Scientist: The target is a DUF1877 family protein, and the binder is a 94-residue minibinder.

Target sequence: MGASGWDYVTEYEGSVEASLSALQERVFAEEFGEMDDYPDLAALWADHEFMGTQGTHTILDVVRVAPGPEEEEEDGAVRPLAADRLLHHFGTDRPTVAQYEGALARAERAMSHEEYTESLLGEADLRWSGLYVLLYTDGQPTHIGFHGSSGD

Starting binder: SYEQVKELKKLYKKMKEAGMKNKSIIRKLINLIIRFKNFLKRLERRGGSLFHANKIYEKAKDIIKELIKAETEEDKKKIDEKLDVLLEYIKRVQ

The two are predicted to dock like this:
């Protein structure tokens, strides 16, 4: 609604911060590598006019990991989805990649505003921000999901 | 699809090689291409008609080709207005 959403599933790199950084380098290469407007991610982030107005509408619009599930006043962070919300959406606090991707697909197929608001995507209602969800295989975190939005 | 995104990036590079320097237009086109790719990703997951995707692709392609051929700042301004309309269209259908 006046925002564009993004979502990613990527390998867990041992910490949320390392996982986010690795994803951001990959997304920068994918989106800007063929278009030589910026030599590296640091140069993109230093373009405060672009980043402060249009942004990329990708995970590159987020620059930090929040310490907990409570929403912050300032944008620019990804935060963990709270445990009670994980249980609500997945029936577990250790969801798999398949469960996460299934919830994203259900959210994209929502037929009403109410269905969307109650979906996994509806949990990320602060623009220029997102949520992360650790994803498990055989009891170990193997992947991480990031989803959020950037404002229009 | 994936080929449509690659074609738009190819045309964008041709536009830059032809001398486009207007940063506002450049930033809008970068944003347009990324939003189009995200739209395709969501459409693939959700399913549904390709009508809006094909319309966005064809209009984006035409805008970039017009920018390659534009000779005056007034022509570029008119094309920039078309770009704004297309960006609003994407926001509406996504």
């Amino acid at each position: 609604m006046g925002a564009s959403g993004w979502d990613y599933v990527t390998e867990y790199e041992g910490s949320v911060e390392a996982s986010l950084s690795a994803l951001q380098e990959r997304v920068f290469a994918e989106e800007f590598g063929e278009m030589d407007d910026y030599p590296d991610l640091a140069a993109l982030w230093a373009d405060h006019e672009f980043m402060g107005t249009q942004g990329t509408h990708t995970i590159l619009d987020v620059v930090r990991v929040a310490p907990g599930p409570e929403e912050e006043e300032e944008d620019g962070a990804v935060r963990p989805l709270a445990a009670d919300r994980l249980l609500h959406h997945f029936g577990t606090d250790r969801p798999t990649v398949a469960q996460y991707e299934g919830a994203l697909a259900r959210a994209e197929r929502a037929m009403s505003h109410e269905e969307y608001t109650e979906s996994l995507l509806g949990e990320a209602d602060l623009r220029w921000s997102g949520l992360y969800v650790l994803l498990y295989t055989d009891g170990q975190p193997t992947h991480i999901g990031f989803h959020g939005s950037s404002g229009d | 699809s994936y080929e449509q995104v690659k074609e738009l990036k190819k045309l964008y590079k041709k536009m830059k090689e032809a001398g486009m320097k207007n940063k506002s237009i450049i930033r809008k086109l970068i944003n347009l291409i990324i939003r189009f790719k995200n739209f395709l990703k969501r459409l693939e997951r959700r399913g549904g008609s390709l009508f809006h995707a094909n319309k966005i692709y064809e209009k984006a392609k035409d805008i970039i080709k017009e920018l390659i051929k534009a000779e005056t700042e007034e022509d570029k301004k008119k094309i920039d207005e078309k770009l704004d309309v297309l960006l609003e269209y994407i926001k509406r259908v996504q």

What is the site like?

Colleague: It is largely acidic, with target residues D7, E31, D37, D47, E49, E108 and D152 alongside nonpolar F32, M35 and F50 and a loop from G55 to T58. The binder faces it mainly with helix 2. All structures and effects here come from computation, not from experiment. We compare each mutant with the reference, the best design so far.

Scientist: Assume R46Y were introduced. Is binding to the target predicted to drop?

Colleague: No, it's predicted to stay level. On helix 2, binder R46 rests against target E108. Tyrosine keeps that contact, touches target A105 and hydrogen-bonds to D7. Meanwhile binder K41 loses its hydrogen bond to the D7 backbone, so gains and losses may cancel. The starting design remains the reference.

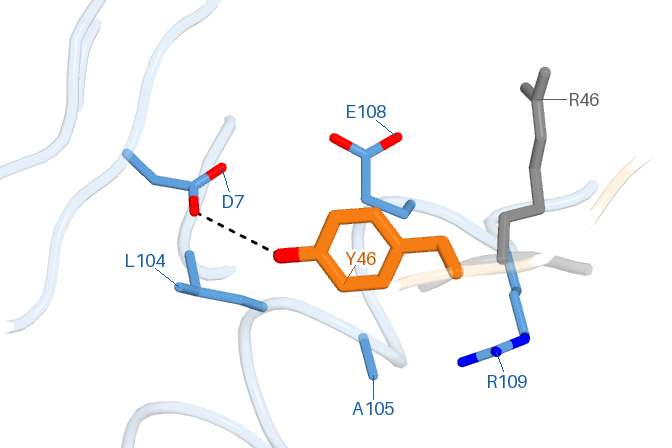
R46Y beside target D7, A105 and E108, with the old side chain gray, the new one orange and target residues blue. Dashes in these pictures mark polar contacts in a single prediction; the text counts only contacts that most of the models share.

Scientist: Is predicted binding worse or better with N31T?

Colleague: Better. Binder N31, on helix 2, hydrogen-bonds to the backbone of target G55. Threonine preserves that bond and also leans against target Q54, while binder I30 gains contact with target F50. The compact side chain may fit this loop more snugly, outweighing the lost salt bridge between binder R27 and target E49. N31T is carried forward.

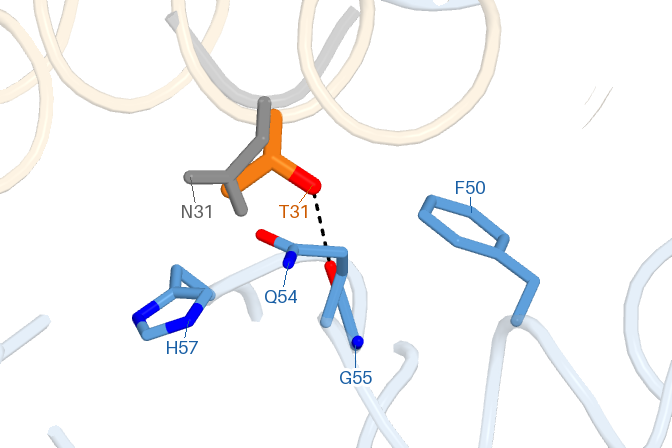
N31T with target F50, Q54, G55 and H57.

Scientist: Tell me what T31S does to affinity for the target.

Colleague: It leaves predicted affinity about unchanged. Serine gives up the bond to target G55, but still touches Q54 and now hydrogen-bonds to it. A small hydroxyl-bearing residue seems to suffice, with or without threonine's methyl group. The reference keeps T31.

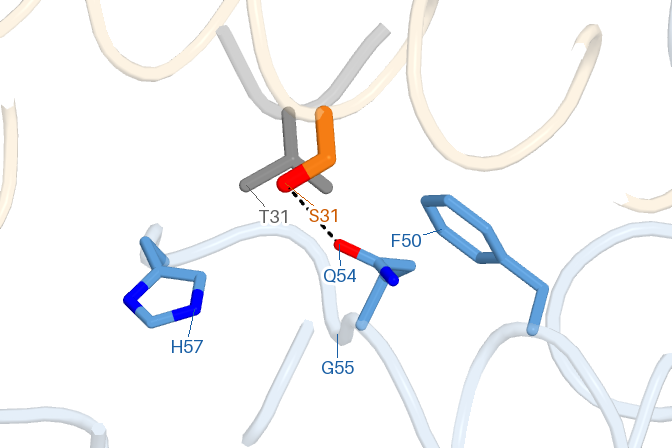
T31S with target F50, Q54, G55 and H57.

Scientist: What happens to binding in the R42K mutant?

Colleague: It likely goes up, by the prediction. In the reference, R42 on helix 2 forms salt bridges with target D7 and E108. Lysine loses these but stays against E108, settles onto target G5 and hydrogen-bonds to its backbone. Perhaps the slimmer amine suits this strand better than arginine's broad tip. R42K joins N31T in the reference.

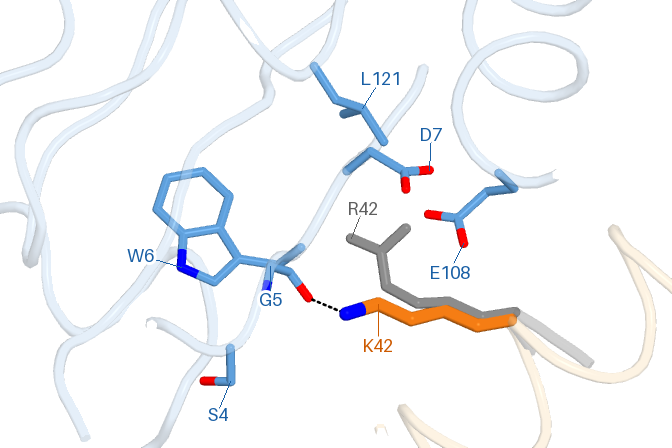
R42K with target G5, D7 and E108.

Scientist: Does the R27L mutant show enhanced affinity over the reference?

Colleague: No, predicted affinity is diminished. Binder R27, on helix 2, lies across target E49 and F50 and forms a salt bridge with D47. Leucine still touches E49 and F50 but offers D47 no polar partner, and binder I30 loses contact with F50. Binder K23 pairs with D47 instead, apparently without making up the difference. The swap is dropped.

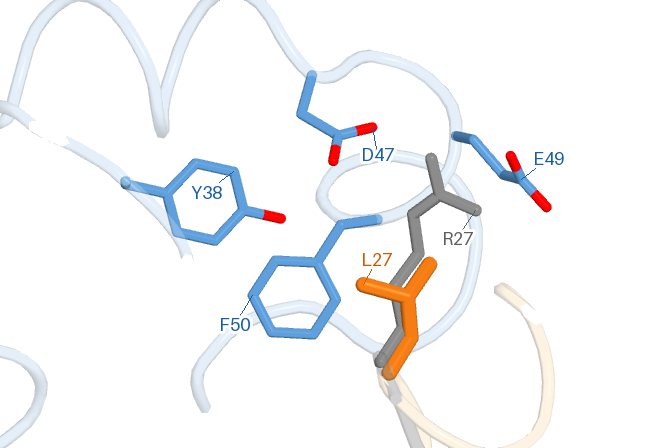
R27L with target Y38, D47, E49 and F50.

Scientist: Assume K91D were introduced. Is binding predicted to drop?

Colleague: No, it's predicted to hold steady. Binder K91, on helix 4, touches target D152, whereas aspartate only grazes target M1 and G2. Binder R35 also loses its salt bridge to D152, while binder T31 gains contact with target H57. The position appears to tolerate charge reversal, but K91 stays.

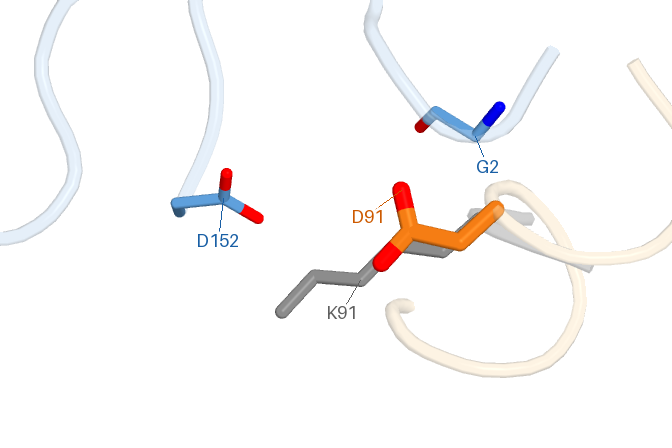
K91D with target G2 and D152.

Scientist: Is binding worse or better with I34S?

Colleague: Far worse, in the prediction. Binder I34, in the middle of helix 2, nestles against target E31, F32 and T56. Serine replaces that packing with a hydrogen bond to the T56 backbone. A polar group may be costly beside a phenylalanine, since it must shed water to sit there. The reference keeps I34.

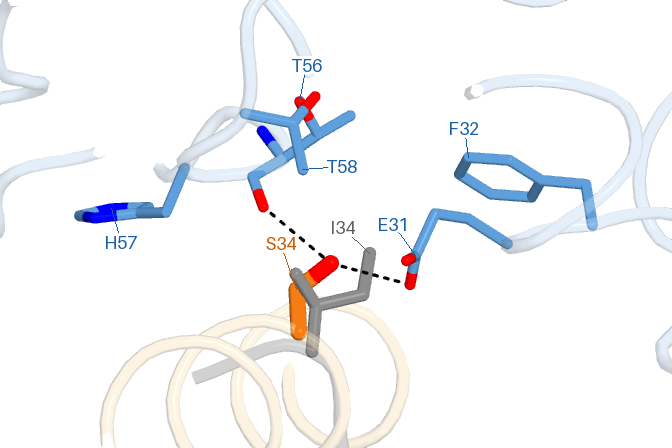
I34S with target E31, F32 and T56.

Scientist: Tell me what N38L does to affinity.

Colleague: It lowers the computed affinity. Binder N38, on helix 2, hydrogen-bonds to the backbone of target H57. Leucine touches target W6 instead, and its side chain cannot form hydrogen bonds. Binder Q94 also lets go of target A3 and S4. The exposed backbone here probably prefers a polar partner, and N38 stays.

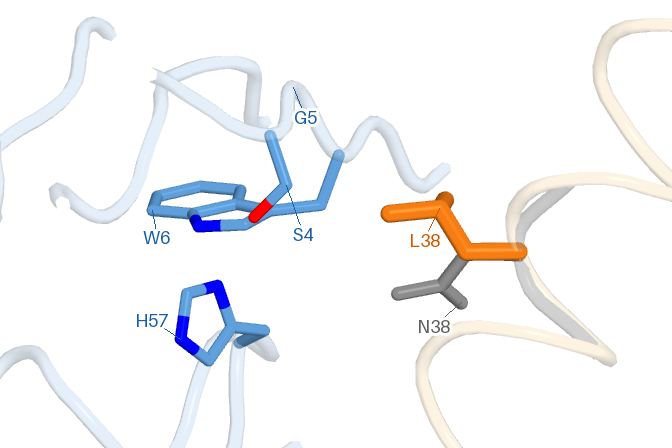
N38L with target S4, G5, W6 and H57.

Scientist: What happens to binding in the R27K mutant?

Colleague: It is expected to go down. Lysine keeps the salt bridge to target D47, adds one to E49 and still touches F50. However, it no longer lies against E49, and binder I30 and T31 lose their packing with target F50 and Q54, respectively. Taken with leucine, this suggests that neither charge nor nonpolar bulk alone is enough here. The reference is unchanged.

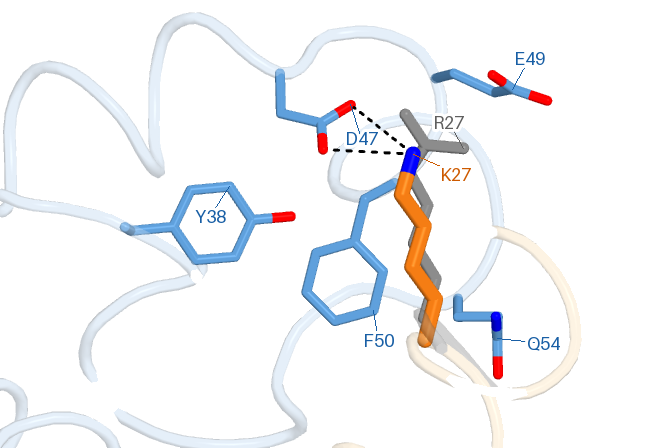
R27K with target D47, E49, F50 and Q54.

Scientist: Does I34G show enhanced affinity over the reference?

Colleague: No, the modelled affinity is comparable. Glycine loses isoleucine's packing and merely brushes target T56 and H57. New polar links appear elsewhere, from binder K9, R35 and N38 to target E31, G2 and S4, respectively, and these may compensate. Lost bulk alone therefore cannot explain serine's result, and the contacts don't fully account for the difference. I34 is retained.

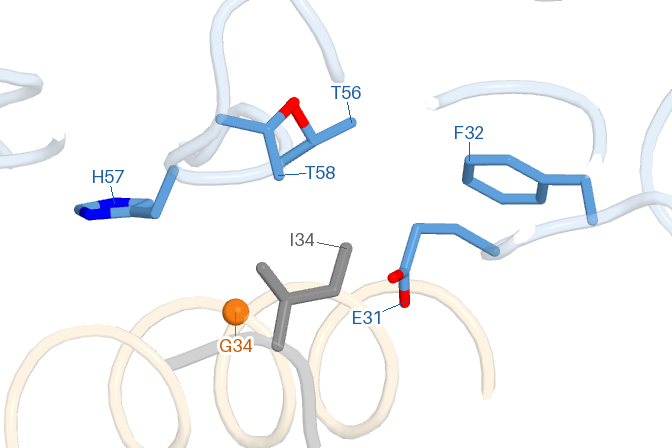
I34G with target E31, F32, T56 and H57.

Scientist: Assume I34Y were introduced. Is binding predicted to drop?

Colleague: Yes, it's predicted to drop sharply. Tyrosine keeps contact with target E31, reaches H57 and T58 and hydrogen-bonds to Y8, but leaves F32 and T56. Binder N38 also shifts its backbone bond from target H57 to G5. Both serine and tyrosine bring a hydroxyl, so this spot may tolerate an empty space better than a polar group, and the ring may be too large as well. The swap is set aside.

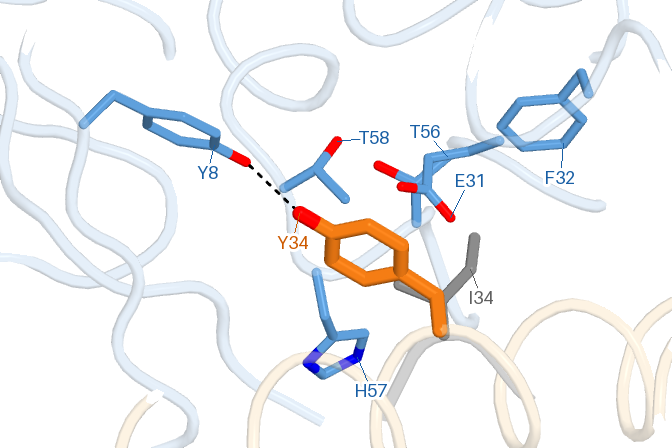
I34Y with target Y8, E31, F32, H57 and T58.

Scientist: Is binding worse or better with I26Y?

Colleague: Neither; it's predicted to be about the same. Binder position 26, on helix 2, only skims target D37, whether it holds isoleucine or tyrosine. It probably lies too near the rim for a larger ring to help. I26 stays.

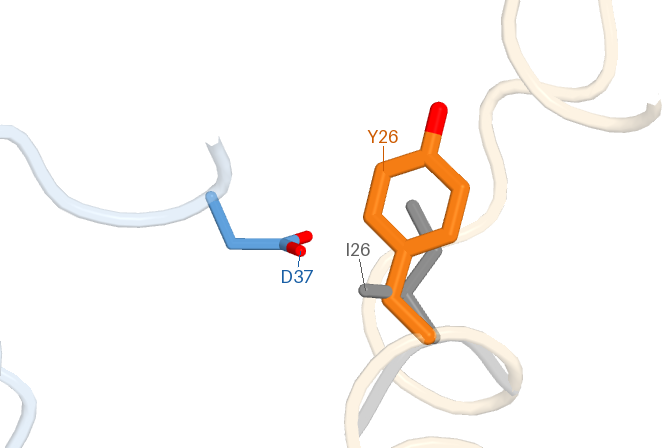
I26Y with target D37.

Scientist: Tell me what K42E does to affinity.

Colleague: It lowers predicted affinity. Glutamate loses lysine's hydrogen bond and packing at target G5 and puts a negative charge near target E108. Repulsion is a plausible cause, as is glutamate's inability to donate a hydrogen bond to backbone. Binder R45 gains a salt bridge to E108, which seems insufficient. The reference keeps K42.

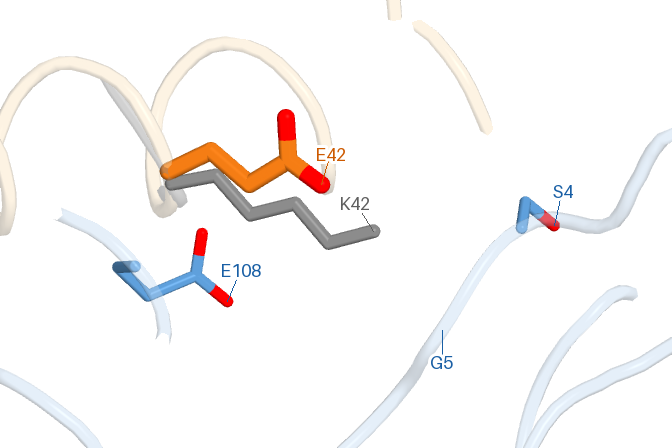
K42E with target S4, G5 and E108.

Scientist: What happens to binding in the S24T mutant?

Colleague: It likely stays put, according to the prediction. Neither serine nor threonine at this helix 2 position makes lasting contact with the target. Binder K42 loses its contacts with target G5 and E108 in this model, and the contacts don't explain why that costs so little. S24 stays.

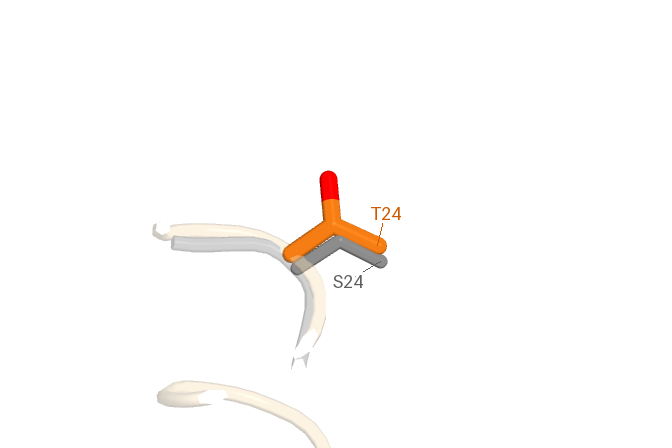
S24T, with no target residue near enough to be drawn.

Scientist: Does R27Y show enhanced affinity over the reference?

Colleague: Yes, predicted affinity is enhanced. Tyrosine replaces arginine's salt bridge to target D47 with a hydrogen bond and lies along D47, E49 and F50. Arginine and tyrosine both have a flat group that can donate a hydrogen bond, which leucine and lysine lack, and both preserve binder I30's contact with F50. The ring's added packing against D47 may give it the edge. R27Y is carried forward.

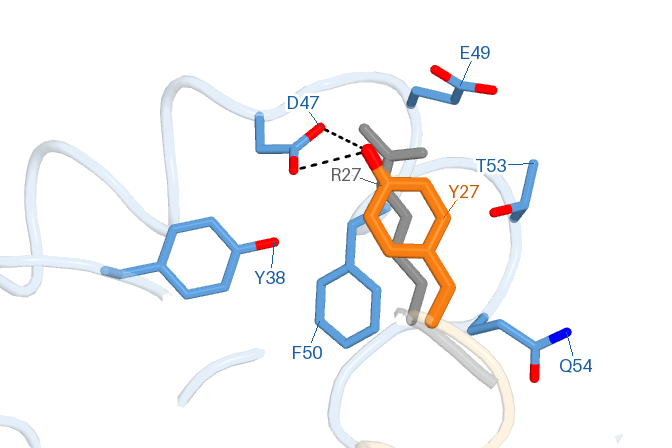
R27Y with target Y38, D47, E49 and F50.

Scientist: Which design is best overall?

Colleague: The one carrying R27Y/N31T/R42K. It is predicted to bind far better than the start, and its interface is modelled with confidence.

Final binder: SYEQVKELKKLYKKMKEAGMKNKSIIYKLITLIIRFKNFLKKLERRGGSLFHANKIYEKAKDIIKELIKAETEEDKKKIDEKLDVLLEYIKRVQ

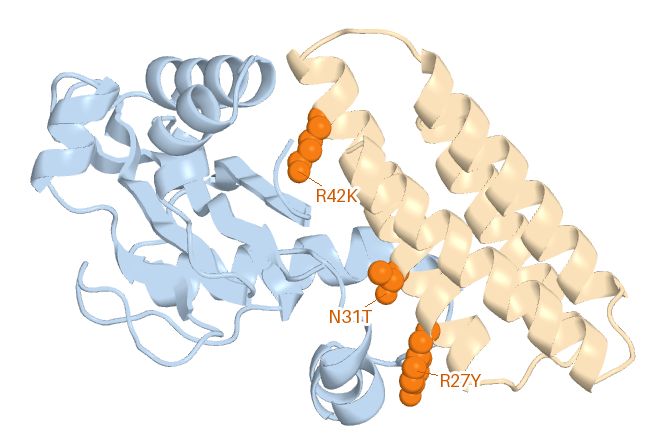
The final complex, with the target pale blue, the binder pale orange and the R27Y/N31T/R42K side chains as orange spheres.

Scientist: So what does this target want from a binder?

Colleague: The predictions favor a helix 2 that combines close packing with hydrogen bonds to the target's backbone. That means tyrosine at binder position 27 against target D47, E49 and F50, and threonine or serine at 31 beside target Q54 and G55. Isoleucine suits binder position 34, against target F32, although glycine is tolerated. Asparagine at 38 and lysine at 42 supply polar partners for the backbone of target G5.

Around these, binder K16, K37, K41 and R45 pair with target acids, while binder Y12 and I30 cover target M35 and F32. None of those was swapped, so their importance is inferred from contacts alone. Binder positions 24, 26, 46 and 91 each accept the one swap tried.

The predictions disfavor serine or tyrosine at binder position 34 most strongly, and also leucine or lysine at 27, leucine at 38 and glutamate at 42. Even on this acidic surface, they appear to reward a side chain's fit more than an extra salt bridge.